The target is a class-I glutamine amidotransferase from Akkermansia, or possibly one domain of it. The site combines a helix bearing tryptophan, glutamate and methionine side chains with a neighboring, partly hydrophobic loop.

Target sequence: MSQPNVWIIDHRDSFTWNLAELVRMTGMAVPRVVSNESPELEQAVQAGEKLILSPGPGTVEDACHRATFRLLDRLPRFTPVLGVCLGHQILGVRFGARLEHLSRPLHGAREVICRTEQCPLLEGLPEQFPAALYHSWRLAAFPWPAELIVTARDSGKNVQAIRHRHLPLYGIQFHPESILTPDGEALLRNFLSLPAGSREKRRIK

Starting binder, an 81-residue miniprotein: MRKNLEFPGRRRLFRLVMRIVRDKGGKPSKEEKEKIEELLRESREEVKEVLRTTKDEFDRRHAKDVLDFMKNVDKYVLGKN

Predicted complex (target, then binder):
Amino acid sequence: MSQPNVWIIDHRDSFTWNLAELVRMTGMAVPRVVSNESPELEQAVQAGEKLILSPGPGTVEDACHRATFRLLDRLPRFTPVLGVCLGHQILGVRFGARLEHLSRPLHGAREVICRTEQCPLLEGLPEQFPAALYHSWRLAAFPWPAELIVTARDSGKNVQAIRHRHLPLYGIQFHPESILTPDGEALLRNFLSLPAGSREKRRIK
Amino acid sequence: MRKNLEFPGRRRLFRLVMRIVRDKGGKPSKEEKEKIEELLRESREEVKEVLRTTKDEFDRRHAKDVLDFMKNVDKYVLGKN
Repeated sequence: MSQPNVWIIDHRDSFTWNLAELVRMTGMAVPRVVSNESPELEQAVQAGEKLILSPGPGTVEDACHRATFRLLDRLPRFTPVLGVCLGHQILGVRFGARLEHLSRPLHGAREVICRTEQCPLLEGLPEQFPAALYHSWRLAAFPWPAELIVTARDSGKNVQAIRHRHLPLYGIQFHPESILTPDGEALLRNFLSLPAGSREKRRIK
Repeated sequence: MRKNLEFPGRRRLFRLVMRIVRDKGGKPSKEEKEKIEELLRESREEVKEVLRTTKDEFDRRHAKDVLDFMKNVDKYVLGKN
């Protein structure tokens, strides 16, 4: 039985390929790395296959990230998506969270992430776990949009993980593909274990 | 038409290192350090050759990504500065 695909939307990040290798280590999916403007994405959208939105440079409002926002607008409703760092921020902003700049940027910091709400993505992980942070922006904790649930925070109460209230959309500010995030493989296994997107949605004329 | 380069040494290095991180807090045994050093040498040669010869931007970025990962292994797993 062949493994399902997972599509990694590359935002020109130096760590995208580590993320792909971490997926390969799970043995649960074949990672397909493509740009956010790749014509191959039409196939991924039609199939309702899982997506991972990679980290990337700059801010979510940069023109080069607009294609990822358009992609999110046209996915079948139950397509599972995991946003990592920049990808997490894109998801957050798409559903009404605000972006804020850090007064002290984080460049390879190991921080403690504390779970705050039940979340399939975090199932089986410790209540507190170390993770790598590489960001200058974050989702503001307030005001918070009704459609999103904060599922983890750091010790300073900053948002570190989110899920959509109704759709299988997940975001993490930290990097699961880092040697500083020992539970990163388990997190990816949880994501890859989610039910596939509804293929019945593709049969609607 | 482009295809992804294979970096066999890098893939083995990544899997070994990430298992050590997952299971042992990033603290390799003596034998694991020796294997990591071997795979780092192999991976460096693979990366250097790609960076010297390729004209494909996708391949060049992939090789740079591998180089950055190897630097992190040196720093955080082998304790080198």

The binder meets the site mainly through its first and third helices. Each candidate is compared with the template, the best design so far, which at first is the starting binder. Every structure and binding outcome here is computed, and nothing has been measured.

The first candidate carries R15Y, replacing a first-helix arginine that rests against target M25. Per the model, R15Y probably leaves recognition of the target intact. The pose shifts, but tyrosine covers the same methionine, suggesting that a ring and arginine's aliphatic stem serve equally well. The template is unchanged.

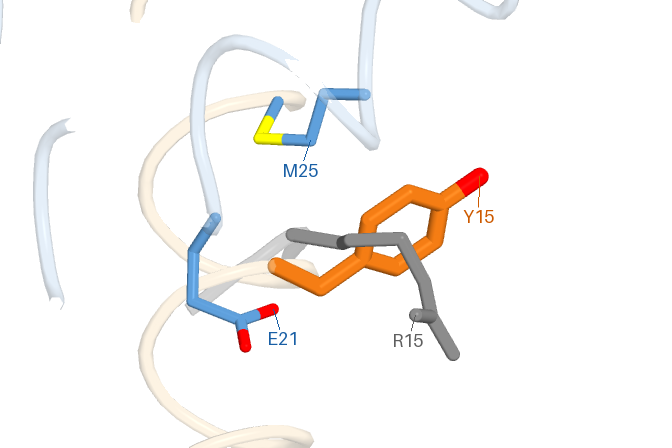
R15Y beside target E21 and M25, with the old side chain gray, the new one orange and target residues blue. Here and below, any dashes link polar atoms that lie close in one sampled model; the description keeps to bonds found in a majority of the models.

V73E changes a third-helix valine that only grazes target I179. My read of the prediction is a probable loss in affinity. The glutamate presses against I179, the pose shifts, and binder R10 loses its hydrogen bond to target N18. A carboxylate is likely costly beside a hydrophobic side chain, so V73 stays.

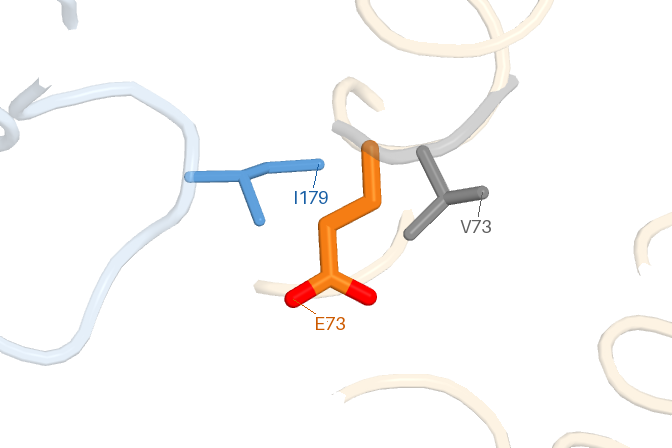
V73E near target I179, with the old binder superimposed on the new pose.

N4T alters the binder's N-terminal loop, where asparagine lies against target W17. The variant is predicted to bind about equally well. Threonine makes no lasting contact, so the original one seems dispensable. The template keeps N4.

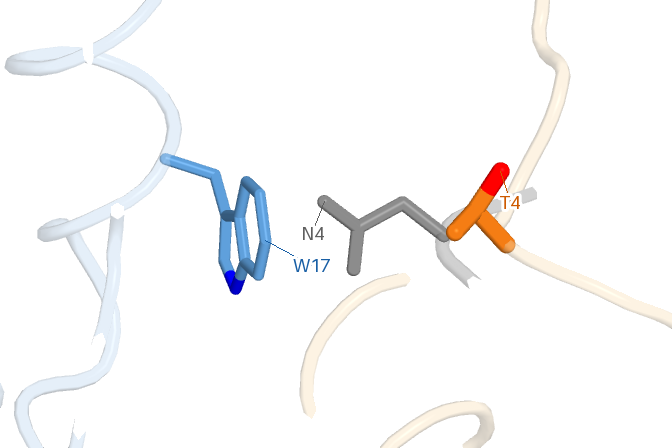
N4T and target W17.

M18Y/Y76L pairs two substitutions: first-helix M18 touches target M25, S178 and I179, while third-helix Y76 touches target L180. The modelled consequence for complex formation is no real difference. In a shifted pose, Y18 adds hydrogen bonds to the backbone of target T181, G184 and E185, and L76 still meets L180. Packing lost around target E21 and L22 may offset the additions. Neither substitution is kept.

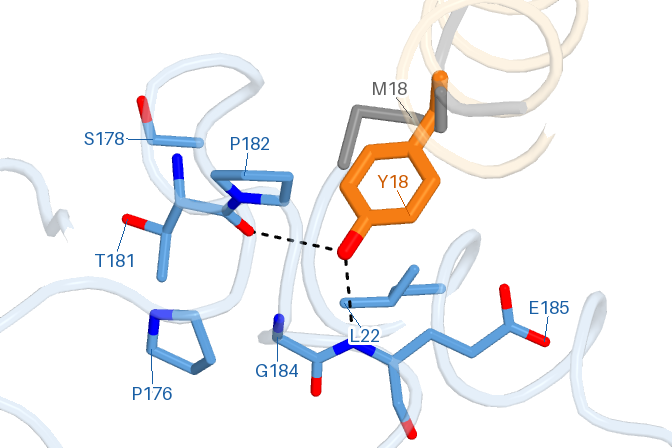
M18Y among target L22, S178, T181, G184 and E185.

R22Y replaces a first-helix arginine that forms a salt bridge with target E185. This is predicted to make the binder bind far better. Tyrosine nestles among target L22, M25, P182, G184 and E185 and hydrogen bonds to the backbone of target P176, while binder R19 takes over the salt bridge. Burying a ring between the target's helix and loop is probably worth more than an exposed charge pair. This candidate becomes the template.

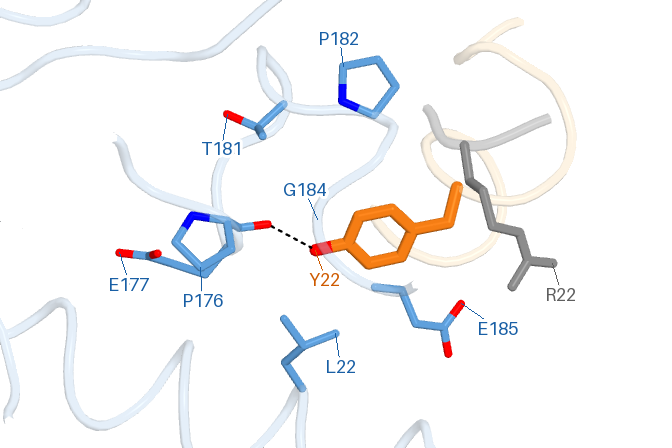
R22Y with target L22, P176, P182, G184 and E185.

R11H swaps a first-helix arginine that pairs with target E21 but also sits near the like charge of target R24. It leaves predicted affinity as is. Histidine hardly reaches E21, so attraction and repulsion may disappear together. R11 stays.

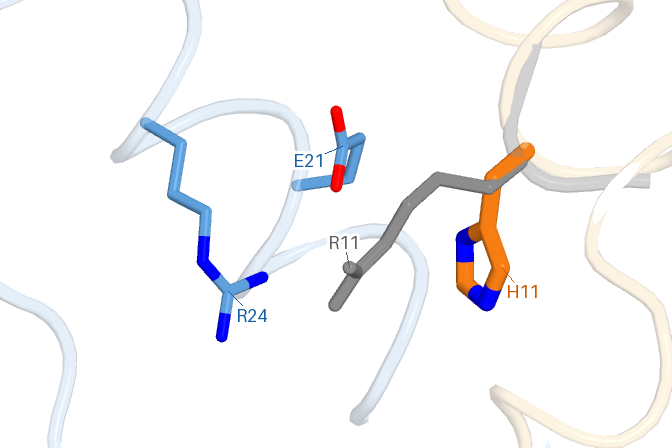
R11H near target E21 and R24.

M18F returns to the methionine that meets target M25, S178 and I179. Per the model, it severely impairs recognition. Phenylalanine keeps those neighbors and adds target E177, but the pose shifts and binder Y22 loses contact with target P176 and G184. Since tyrosine was tolerated here in a design without Y22, the trouble may be two rigid rings competing for space, or the absence of tyrosine's hydroxyl. The template retains M18.

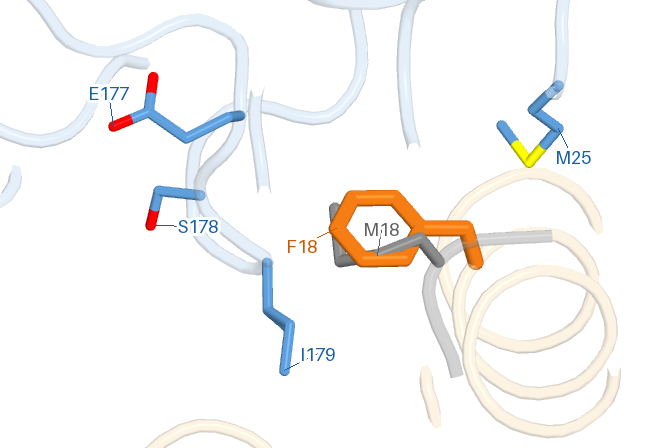
M18F against target M25, E177, S178 and I179.

N4L revisits the loop asparagine, which in this template hydrogen bonds to target W17 and lies against it. I read the prediction as no real difference. Leucine finds no stable partner, and binder L5 meets W17 instead, suggesting an adaptable loop. The template is unchanged.

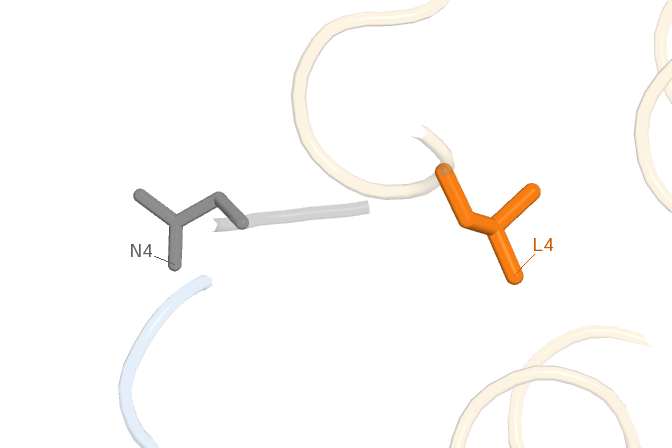
N4L, with the old binder superimposed on the new pose and no target residue near enough to draw.

K3A/V21K changes a loop lysine with no persistent target contact and a first-helix valine seated against target I179 and P182. The variant is expected to bind much worse. A3 is likewise unengaged, K21 only brushes I179, and binder Y22 again loses target P176 and G184. Putting a charge on a hydrophobic patch is the likelier cause, although neither substitution is tested alone. Both are discarded.

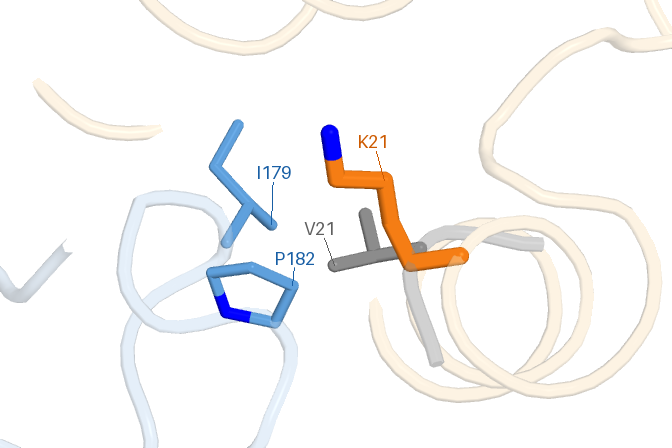
V21K beside target I179 and P182.

D65E lengthens a third-helix aspartate that hydrogen bonds to target S14. The computed effect on complex formation is negligible. Glutamate still touches S14 without the hydrogen bond, which implies that the bond contributes little. It is not carried forward.

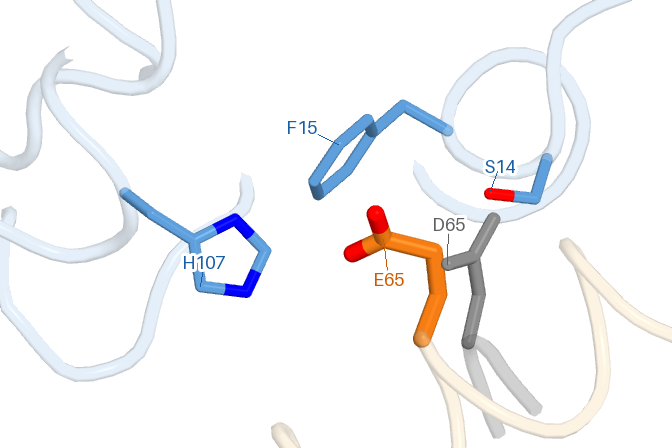
D65E near target S14, F15 and H107.

R61Q replaces a third-helix arginine in glancing contact with target R12. The binder is predicted to bind no differently. Glutamine has no consistent partner, and removing a positive charge near R12 apparently offers little. R61 stays.

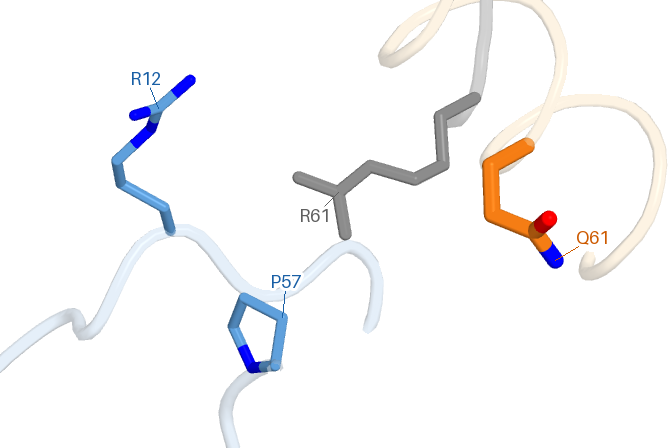
R61Q with target R12 and P57.

L5I/V77I changes a loop leucine with no regular target contact and a third-helix valine touching target I179. Predicted affinity stays about where it was. I5 remains unengaged and I77 meets the same I179, as one might expect of conservative hydrophobic swaps. Neither is adopted.

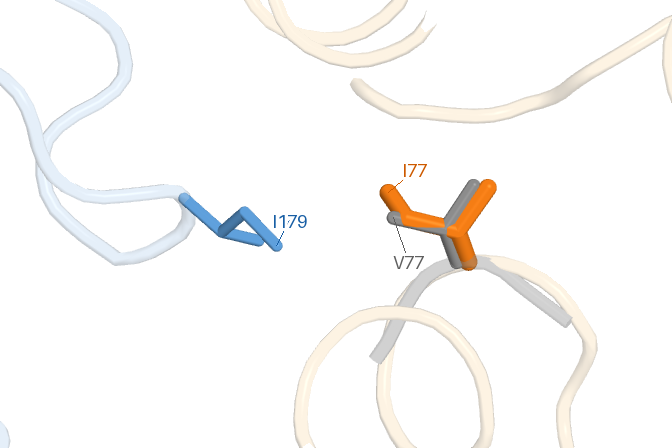
V77I beside target I179.

R15K/N72E replaces the first-helix arginine, now touching target M25 and salt-bridged to target E21, and a third-helix asparagine that skims target Y134 and I179. Per the model, the pair probably enhances recognition. K15 scarcely touches M25, while E72 hydrogen bonds to Y134. That bond is a plausible source of the gain, but the substitutions are not separated. Binder Y22 loses target P176 and G184 here too, so those losses alone cannot explain the earlier setbacks. This candidate becomes the template.

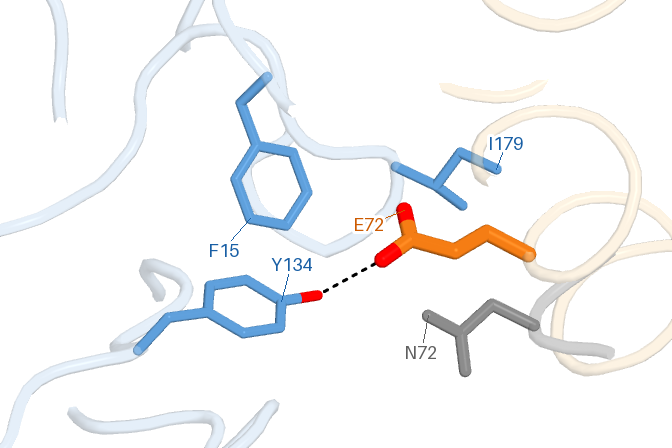
N72E with target F15, Y134 and I179.

R11P/F14G alters two first-helix residues: R11 meets target E21 and R24, and F14 spreads across target N18, E21, L22 and M25. My read is a large loss in predicted affinity. The model no longer places the binder reliably, so new contacts cannot be described. Glycine removes a broad hydrophobic surface, and both proline and glycine tend to destabilize helices. Either substitution could be responsible, and both are dropped.

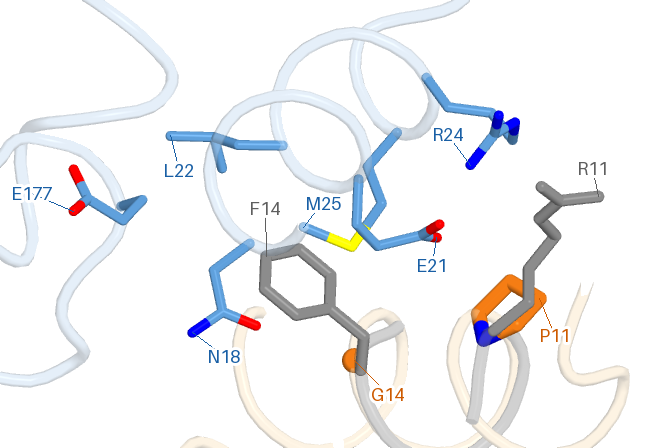
R11P/F14G with target N18, E21, L22, R24 and M25.

R2K/R10M changes a loop arginine that grazes target E40 and a first-helix arginine lying against target W17 and E21. The variant is predicted to bind worse. The pose shifts, K2 just reaches target R12, and M10 makes no sustained contact. Losing a positive side chain beside acidic E21 may be the cause, though R2K could contribute. The template keeps both arginines.

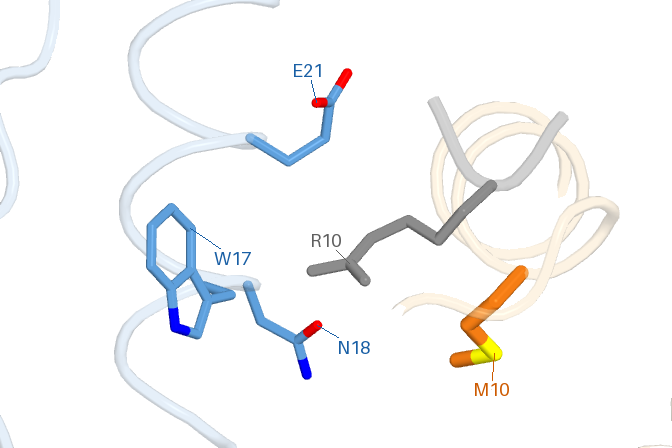
R10M near target W17, N18 and E21.

D65Y replaces the third-helix aspartate, which here touches target S14 and W17 and hydrogen bonds to the W17 backbone. The modelled consequence for complex formation is a gain. Tyrosine lies along target R12, D13, S14 and W17 and hydrogen bonds to the R12 backbone, while binder R10 forms a salt bridge with target E21. Since glutamate made no difference here, the benefit probably comes from the ring's breadth and the hydroxyl's reach. This candidate becomes the template.

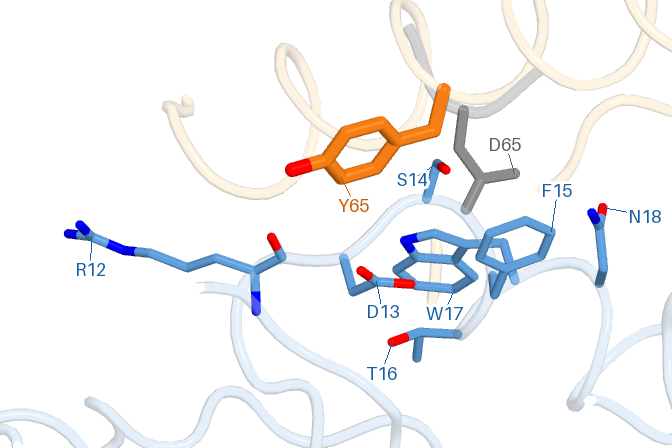
D65Y alongside target R12, D13, S14 and W17.

The best design overall is therefore R15K/R22Y/D65Y/N72E. It is predicted to bind far better than the starting binder, with a confidently modelled interface.

Final sequence: MRKNLEFPGRRRLFKLVMRIVYDKGGKPSKEEKEKIEELLRESREEVKEVLRTTKDEFDRRHAKYVLDFMKEVDKYVLGKN

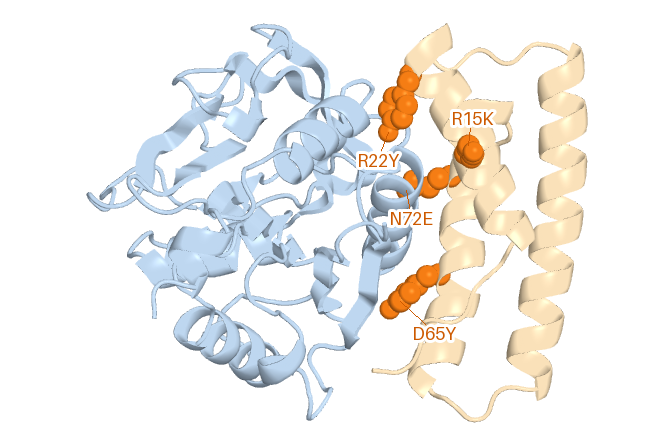
The final complex, with the target pale blue, the binder pale orange and side chains that differ from the start as orange spheres.

The predictions favor a binder that covers the target's hydrophobic surface and adds hydrogen bonds along its edges. The clearest preferences are tyrosine at binder position 22, between target L22, M25 and P182, and tyrosine at binder position 65, along target R12 to W17. Beside Y22, flexible methionine suits binder position 18. Results from paired substitutions tentatively support keeping binder F14 over the target's helix, binder V21 against target I179, binder R10 near target E21 and binder E72 facing target Y134. Binder positions 4, 11, 15, 61 and 77 tolerate at least some change.

The predictions argue against charged side chains at binder positions 21 and 73 beside target I179, phenylalanine at binder position 18 alongside Y22, and helix-breaking residues in the binder's first helix.